Mutations in a nanobody designed against a Cytophagales response regulator receiver protein

The target is a response regulator receiver protein from Cytophagales: MATPSLNTPQSLATFVCLVDDTADYRSLVELIFKGYLPGCSLRSFENGQAFLNTLQQLSEKPNLVLLDQHMPGLSGYQTLVALKQQAQYRFIPIVMMSADASHSEISSFYGAGAATFLPKPMDFNTLTETLLTACQYASKLA

The starting nanobody, numbered sequentially along its chain, is: QVQLVESGGGLVQPGRSLRLSCAASGYFFRYMQMAWYRQAPGKQRELVASIDSEGGTKYADSVKGRFTISRDNGKNTVYLQMNSLKPEDTAVYYCNVLLQSYWGQGTQVTVSS

Predicted complex (target, then binder):
């Protein structure tokens, strides 16, 4: 058997982080990434603090963060603000996810620098199409 | 939901230009990141260009240098200037707030000799 050559260019994979405290939702999004989005990698986190702690240790920053608003402890909004206050992270696009956002909440997401927001829930086909578009956006359209 | 109306499509010869317009209704237009998408028959809808609230733009590689996205916040309108059109640009073009799942009827662009 010829020695396999693993030529995996590090800079070609689009890296997305999902921060959402709902295990079933994280599993659904992971399934979509594995089955439908081969050009993107996903790493999921169950809360904002776990995400922020891990982010400090990553050698490669995410190209996009999907961030749930309603989480115990550090909320999505608080996580968004923390990221945007740090120069090394403030240009990472953040997509807020929310089920019941009021007009004032949506205004505060944009005011704090969110790229957009996604309503929850979404049916499977709509979510898959949305995540494909998110990957295209995150893949550094310059 | 934001209501979006696309216009400006048509049938043109290769190498010609078209300008698409997107009239949006919505309370937060000036703060929103807006985007143009296209869908050719039998293909998935793809992102073509985006423009953020501060005017920063991104483009798909297939259109970079030929297409220009712009916005007029006073008119709640987004534009796509399409130059040097090619047959592979044939599609229905849609505008939307970035990543939102609601779509208008779009506007047909057909590039053929």
């Amino acid at each position: 058997m010829a020695t396999p050559s693993l030529n995996t260019p590090q800079s070609l994979a689009t890296f997305v982080c999902l921060v959402d405290d709902t295990a079933d939702y994280r599993s659904l999004v992971e399934l979509i990434f594995k089955g439908y989005l081969p050009g993107c990698s996903l790493r999921s986190f169950e809360n904002g603090q776990a995400f922020l702690n891990t982010l400090q240790q990553l050698s490669e920053k995410p190209n996009l963060v999907l961030l749930d608003q309603h989480m115990p402890g550090l909320s999505g909004y608080q996580t968004l603000v923390a990221l945007k206050q740090q120069a090394q992270y403030r240009f990472i696009p953040i997509v807020m996810m929310s089920a019941d956002a009021s007009h004032s909440e949506i205004s505060s997401f944009y005011g704090a620098g969110a790229a957009t927001f996604l309503p929850k829930p979404m049916d499977f086909n709509t979510l898959t199409e949305t995540l494909l578009t998110a990957c295209q956006y995150a893949s550094k359209l310059a | 939901q934001v209501q979006l109306v696309e216009s400006g499509g048509g049938l043109v010869q290769p190498g010609r230009s078209l300008r698409l317009s997107c009239a949006a209704s919505g309370y937060f237009f000036r703060y929103m990141q807006m985007a143009w998408y296209r869908q050719a028959p039998g293909k998935q809808r793809e992102l073509v260009a985006s423009i953020d609230s501060e005017g920063g733009t991104k483009y798909a590689d297939s259109v970079k240098g030929r297409f220009t996205i712009s916005r007029d916040n006073g008119k709640n309108t987004v534009y796509l200037q399409m130059n040097s059109l090619k047959p592979e640009d044939t599609a229905v073009y849609y505008c939307n707030v970035l990543l939102q799942s609601y779509w208008g009827q779009g506007t047909q662009v057909t590039v053929s000799s």

All structures and outcomes described here are computational predictions, and none has been measured in the laboratory.

The first candidate carries S50P, in CDR2 of the binder, where the serine only grazes target Y137. The predicted effect on binding is strongly detrimental, and the starting design remains the current lead. No reliable complex emerges. So slight a contact hardly explains the loss, and proline more likely distorts the strand that supports CDR2.

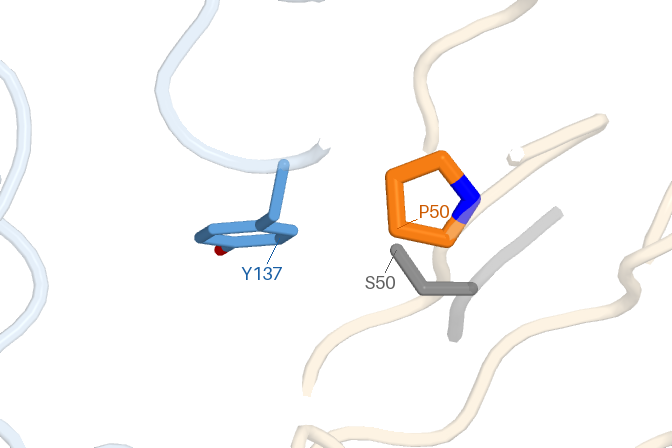
Binder mutation S50P beside target Y137, with the old side chain in gray, the new one in orange and the target in blue. Only one of the repeated predictions is pictured each time, with dashes for its possible hydrogen bonds; some don't hold up in repeat predictions, and the text doesn't count them.

L99Y replaces a CDR3 leucine that nestles among target V95, T116, T133 and A134. What it produces is much weaker predicted binding, and the leucine stays. The variant cannot be placed on the target with confidence. These small target side chains probably form a shallow, largely nonpolar recess with too little room for a tyrosine ring.

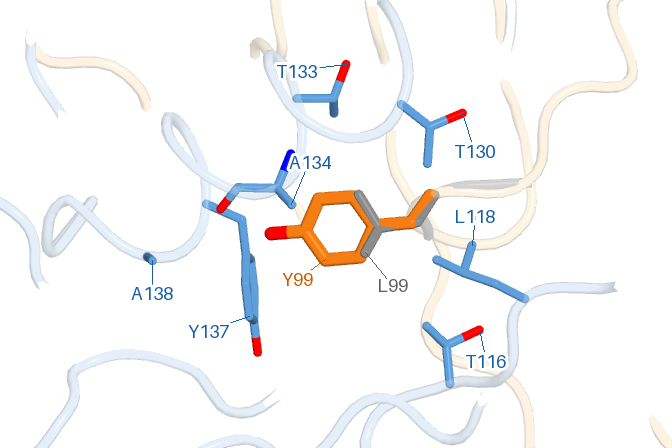
L99Y, superimposed on the earlier pose, among target residues including T116, T133 and A134.

L98K alters the neighboring CDR3 leucine, which rests against target T116 and Y137 and hydrogen-bonds to T116 through its backbone. For L98K, predicted binding is far lower, and the mutation is dropped. No well-defined binding mode remains. Lysine could in principle make the same backbone bond, so the likelier problem is a charge placed where a nonpolar side chain covered the target.

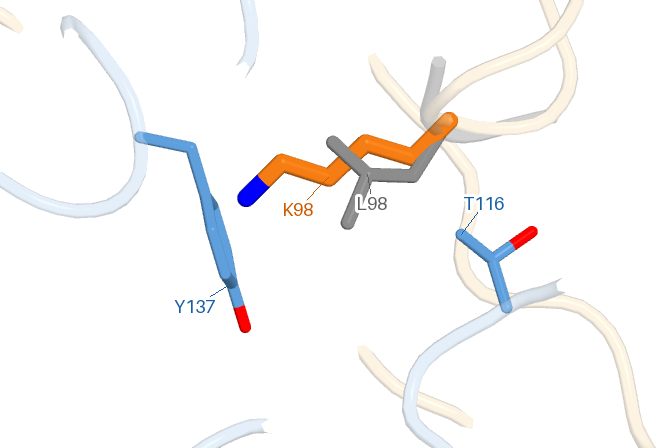
L98K, superimposed on the earlier pose, with target T116 and Y137.

Y31Q changes a CDR1 tyrosine that lies against target Y110. The variant is predicted to gain a great deal of affinity and becomes the current lead. The glutamine preserves the contact with Y110 and adds hydrogen bonds to both the backbone and the side chain of target S107. Its flexible amide seems to reach polar groups that the rigid ring leaves unused.

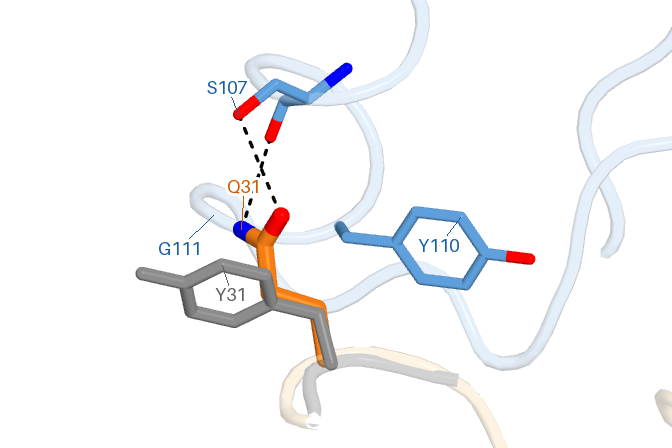
Y31Q with target S107, Y110 and G111.

Y27L, also in CDR1, removes a tyrosine that touches target H103. It is expected to leave the binder about as potent at binding as the current lead, and it is not carried forward. The leucine makes no consistent contact with the target, which suggests that the tyrosine's contact with H103 contributes little.

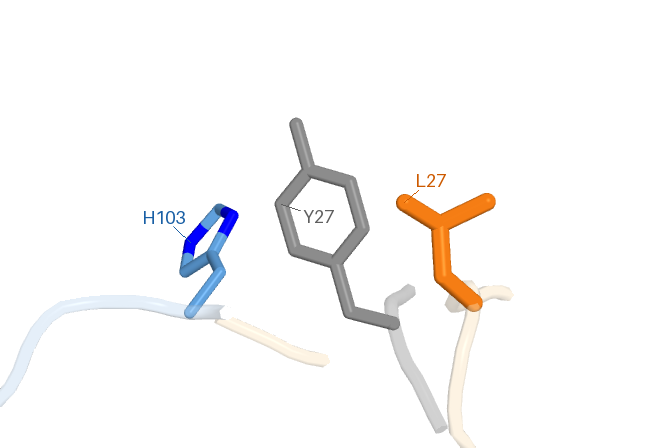
Y27L with target H103.

L99T returns to the CDR3 leucine held by target V95, T116, T133 and A134. All told, the variant is modelled as binding far more weakly, and the current lead stands. Its position on the target is uncertain. Threonine is shorter and more polar than leucine and presumably underfills the recess that tyrosine would crowd.

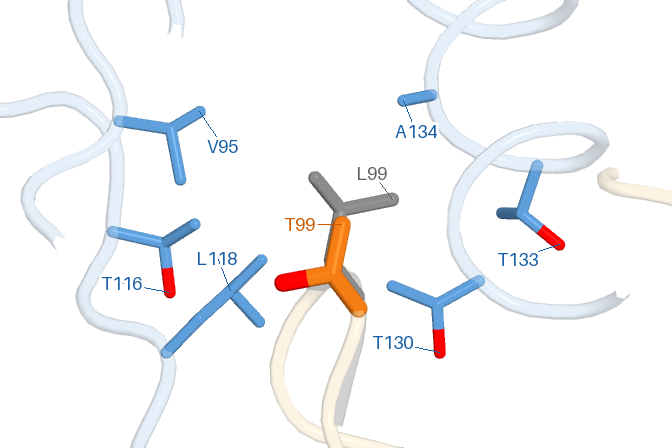
L99T, superimposed on the earlier pose, among target residues including V95, T116, T133 and A134.

Q33W replaces a CDR1 glutamine that both lies against target Y137 and hydrogen-bonds to it. The computed effect on binding is detrimental, so the glutamine is retained. The tryptophan contacts target P93, A115 and Y137 and forms a backbone-to-backbone hydrogen bond with A115. Other gains include a salt bridge from binder E54 to target R90. However, the hydrogen bond to Y137 disappears, as do those from binder Q31 to target S107. The bulky ring may shift CDR1 at a cost that the added contacts do not repay.

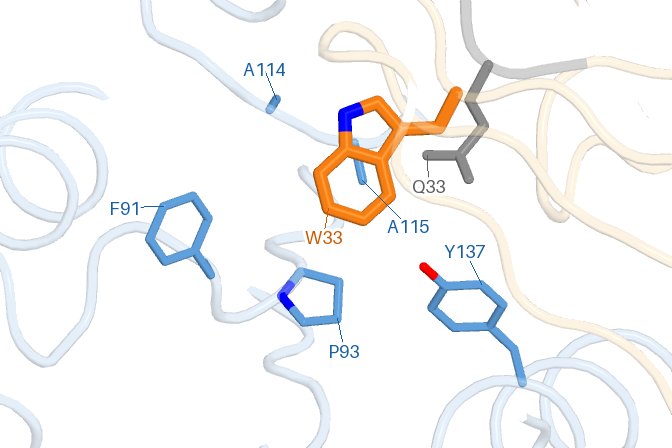
Q33W with target F91, P93, A114, A115 and Y137.

F28M changes a CDR1 phenylalanine that sits against target H103 and S107. The result is tighter predicted binding, and Y31Q/F28M becomes the current lead. The methionine keeps both contacts and also reaches target I106 and Y110, while binder L99 picks up target T130. A flexible nonpolar chain probably follows this helical surface better than a flat ring does.

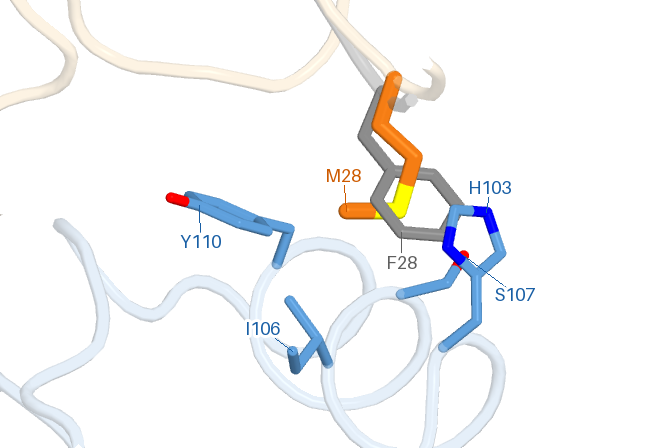
F28M with target H103, I106, S107 and Y110.

Q31Y restores the original CDR1 tyrosine in place of the glutamine that hydrogen-bonds to target S107 and touches Y110. For this reversion, predicted binding is lower, and the current lead is unchanged. The tyrosine keeps only the Y110 contact. Elsewhere, binder M28 loses target I106, binder L99 loses target T130, and binder Q33 loses a hydrogen bond to the backbone of target A115. This supports the inference that the bonds to S107 help to seat CDR1.

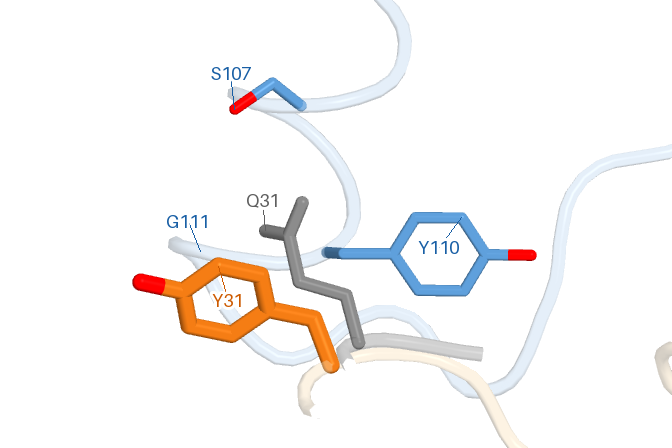
Q31Y with target S107, Y110 and G111.

L98F puts an aromatic ring in place of the CDR3 leucine that contacts target T116 and Y137. The variant is expected to keep roughly the affinity of the current lead and is not adopted. The phenylalanine lies against target L64 and Y137 and retains the backbone hydrogen bond to T116. Binder L47 gains target L141, and binder Q33 now bonds to target A115 through its backbone instead of its side chain. Against this, binder M28 loses target I106 and binder Q31 loses its bond to the side chain of target S107. The changes appear to cancel, and the site seems to tolerate nonpolar bulk much better than charge.

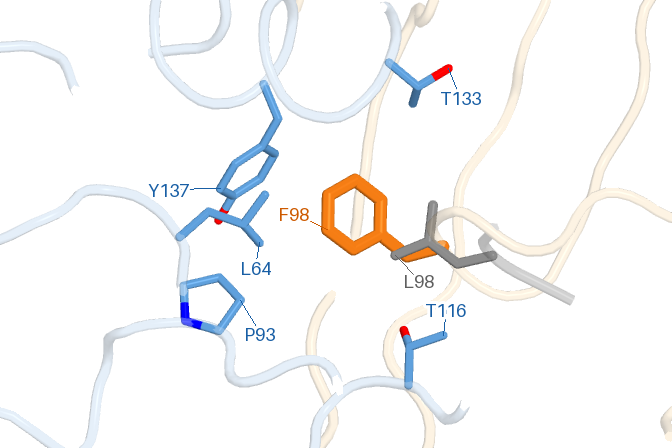
L98F with target L64, P93, T116, T133 and Y137.

M32V/Q33E/L99G alters CDR1 and CDR3 together. In the current lead, binder M32 touches target Y110, binder Q33 hydrogen-bonds to target Y137 and the A115 backbone, and binder L99 sits among target V95, T116, T130, T133 and A134. The combination is predicted to render the binder far less potent at binding, and it is discarded. No dependable complex is obtained. Removing the leucine side chain is a plausible cause, given the other results at that position, but the three mutations cannot be separated here.

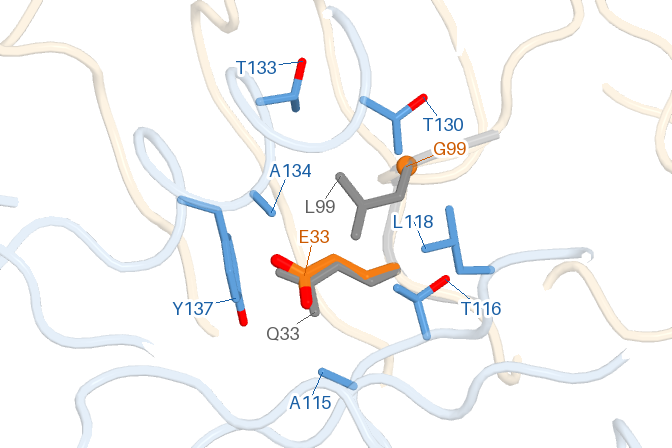
L99G and Q33E, superimposed on the earlier pose, with target residues including A115, T116, T133 and Y137.

L99D places an acid at the CDR3 position surrounded by target V95, T116, T130, T133 and A134. Overall, the variant is computed to bind much more weakly, and the leucine again stays. The binder finds no convincing orientation on the target. Aspartate would probably fill the recess poorly and give up water there with no opposite charge to compensate.

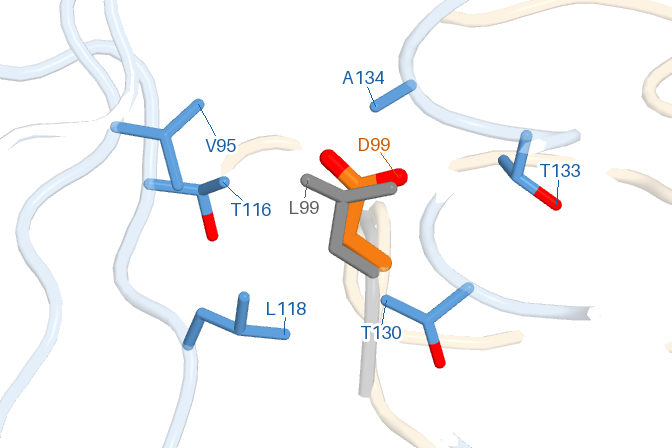
L99D, superimposed on the earlier pose, among target residues including V95, T116, T130 and A134.

Q31Y/Y59M/L98F spans all three CDRs. Beforehand, binder Q31 hydrogen-bonds to target S107 and touches Y110, binder Y59 just brushes the target's C-terminal A142, and binder L98 contacts target T116 and Y137. The predicted effect on binding is favorable, and this candidate, which retains M28, becomes the current lead. Binder Y31 touches only target Y110, binder M59 forms a backbone-to-backbone hydrogen bond with target A142, and binder F98 meets target L64 and Y137 while keeping its bond to T116. As with L98F alone, binder L47 reaches target L141 and binder Q33 switches to a backbone bond with target A115. Binder Y27 and M28 lose target H103 and I106, respectively.

Against the same lead, Q31Y alone is unfavorable and L98F alone is about neutral, so the combined result could not be read from those candidates. A better hold on the target's C terminus may contribute. Y59M is not tested alone, however, and its effect cannot be distinguished from cooperation among the mutations.

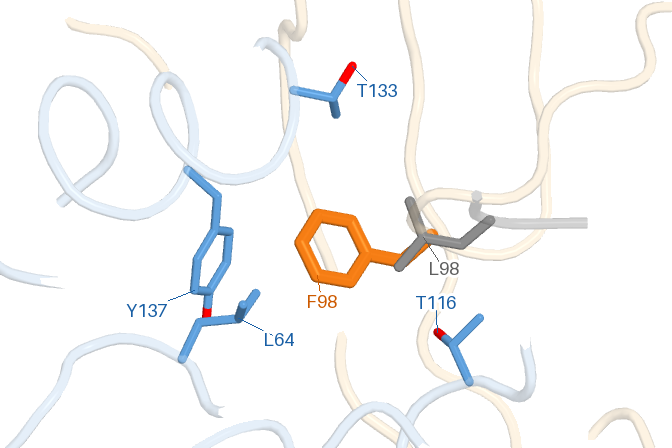
L98F, one of the three mutations, with target L64, T116, T133 and Y137.

Q33E changes the CDR1 glutamine that now lies against target P93 and A115 and shares a backbone hydrogen bond with A115. What it produces is far weaker predicted binding, and it is not kept. The glutamate leaves those residues to touch and hydrogen-bond to target Y137. Binder L47 loses its contact and backbone bond with target Q136, binder K58 trades target L141 for a bond to the Y137 backbone, and binder L99 gains target T116. Because glutamate and glutamine are almost the same shape, the likely cause is a negative charge beside a fairly nonpolar patch.

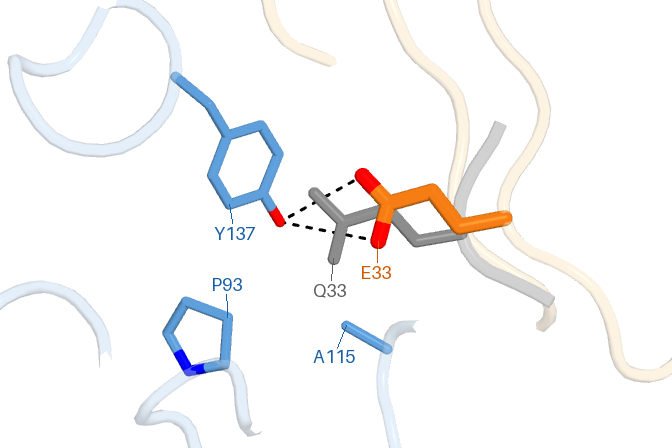
Q33E with target P93, A115 and Y137.

V97A shortens a valine at the base of CDR3 that makes only marginal contact with target Y110 and T116. For V97A, computed binding is far lower, and the current lead stands. No trustworthy complex results, and the direct contacts do not account for so large a loss. The valine may brace the loop that presents binder F98 and L99.

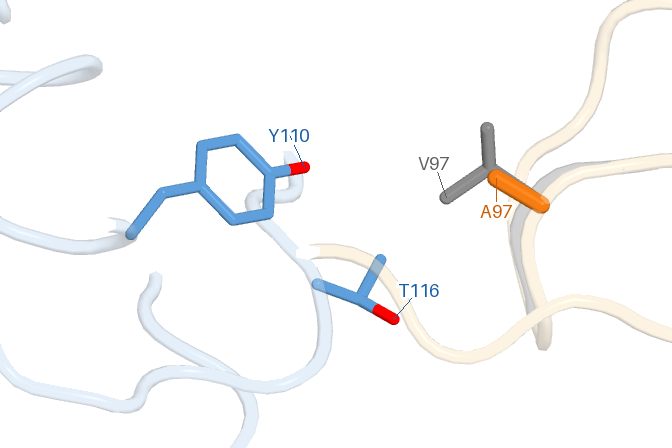
V97A, superimposed on the earlier pose, with target Y110 and T116.

The best design overall differs from the start by F28M/Y59M/L98F, with position 31 back at tyrosine. Its interface is modelled with confidence, and it is predicted to bind far better than the starting nanobody. Its sequence is: QVQLVESGGGLVQPGRSLRLSCAASGYMFRYMQMAWYRQAPGKQRELVASIDSEGGTKMADSVKGRFTISRDNGKNTVYLQMNSLKPEDTAVYYCNVFLQSYWGQGTQVTVSS

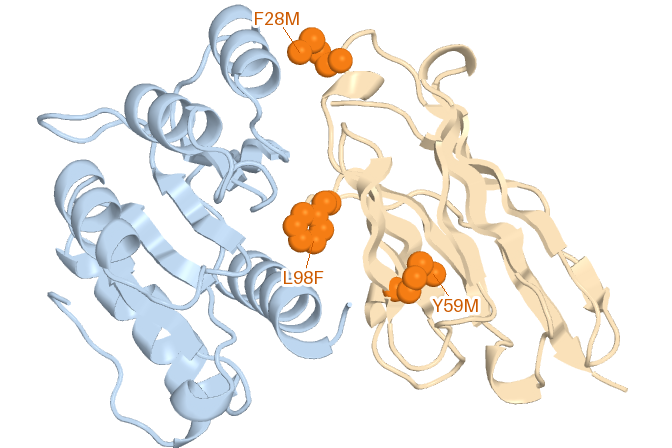
The whole final complex, with the target in pale blue, the binder in pale orange and the side chains of F28M/Y59M/L98F as orange spheres.

The predictions favor a binder whose CDR3 sets nonpolar side chains between the target strand bearing T116 and the helix bearing T133 and Y137. Binder position 99 is best served by leucine, with tyrosine, threonine and aspartate all strongly disfavored, while position 98 accepts leucine or phenylalanine but not lysine. In CDR1, they favor flexible methionine at 28, against target S107 and Y110, and neutral glutamine over tryptophan or glutamate at 33. At binder position 31, a glutamine that hydrogen-bonds to target S107 is preferred in single exchanges, although tyrosine serves in the best design alongside M59 and F98. In that design, binder L47, K58 and M59 extend the interface along the target's C-terminal end. The changes the predictions most clearly discourage are the charges tried at binder positions 33, 98 and 99, a poorer fit at 99, proline at 50 and alanine at 97, the last two despite very little direct contact with the target.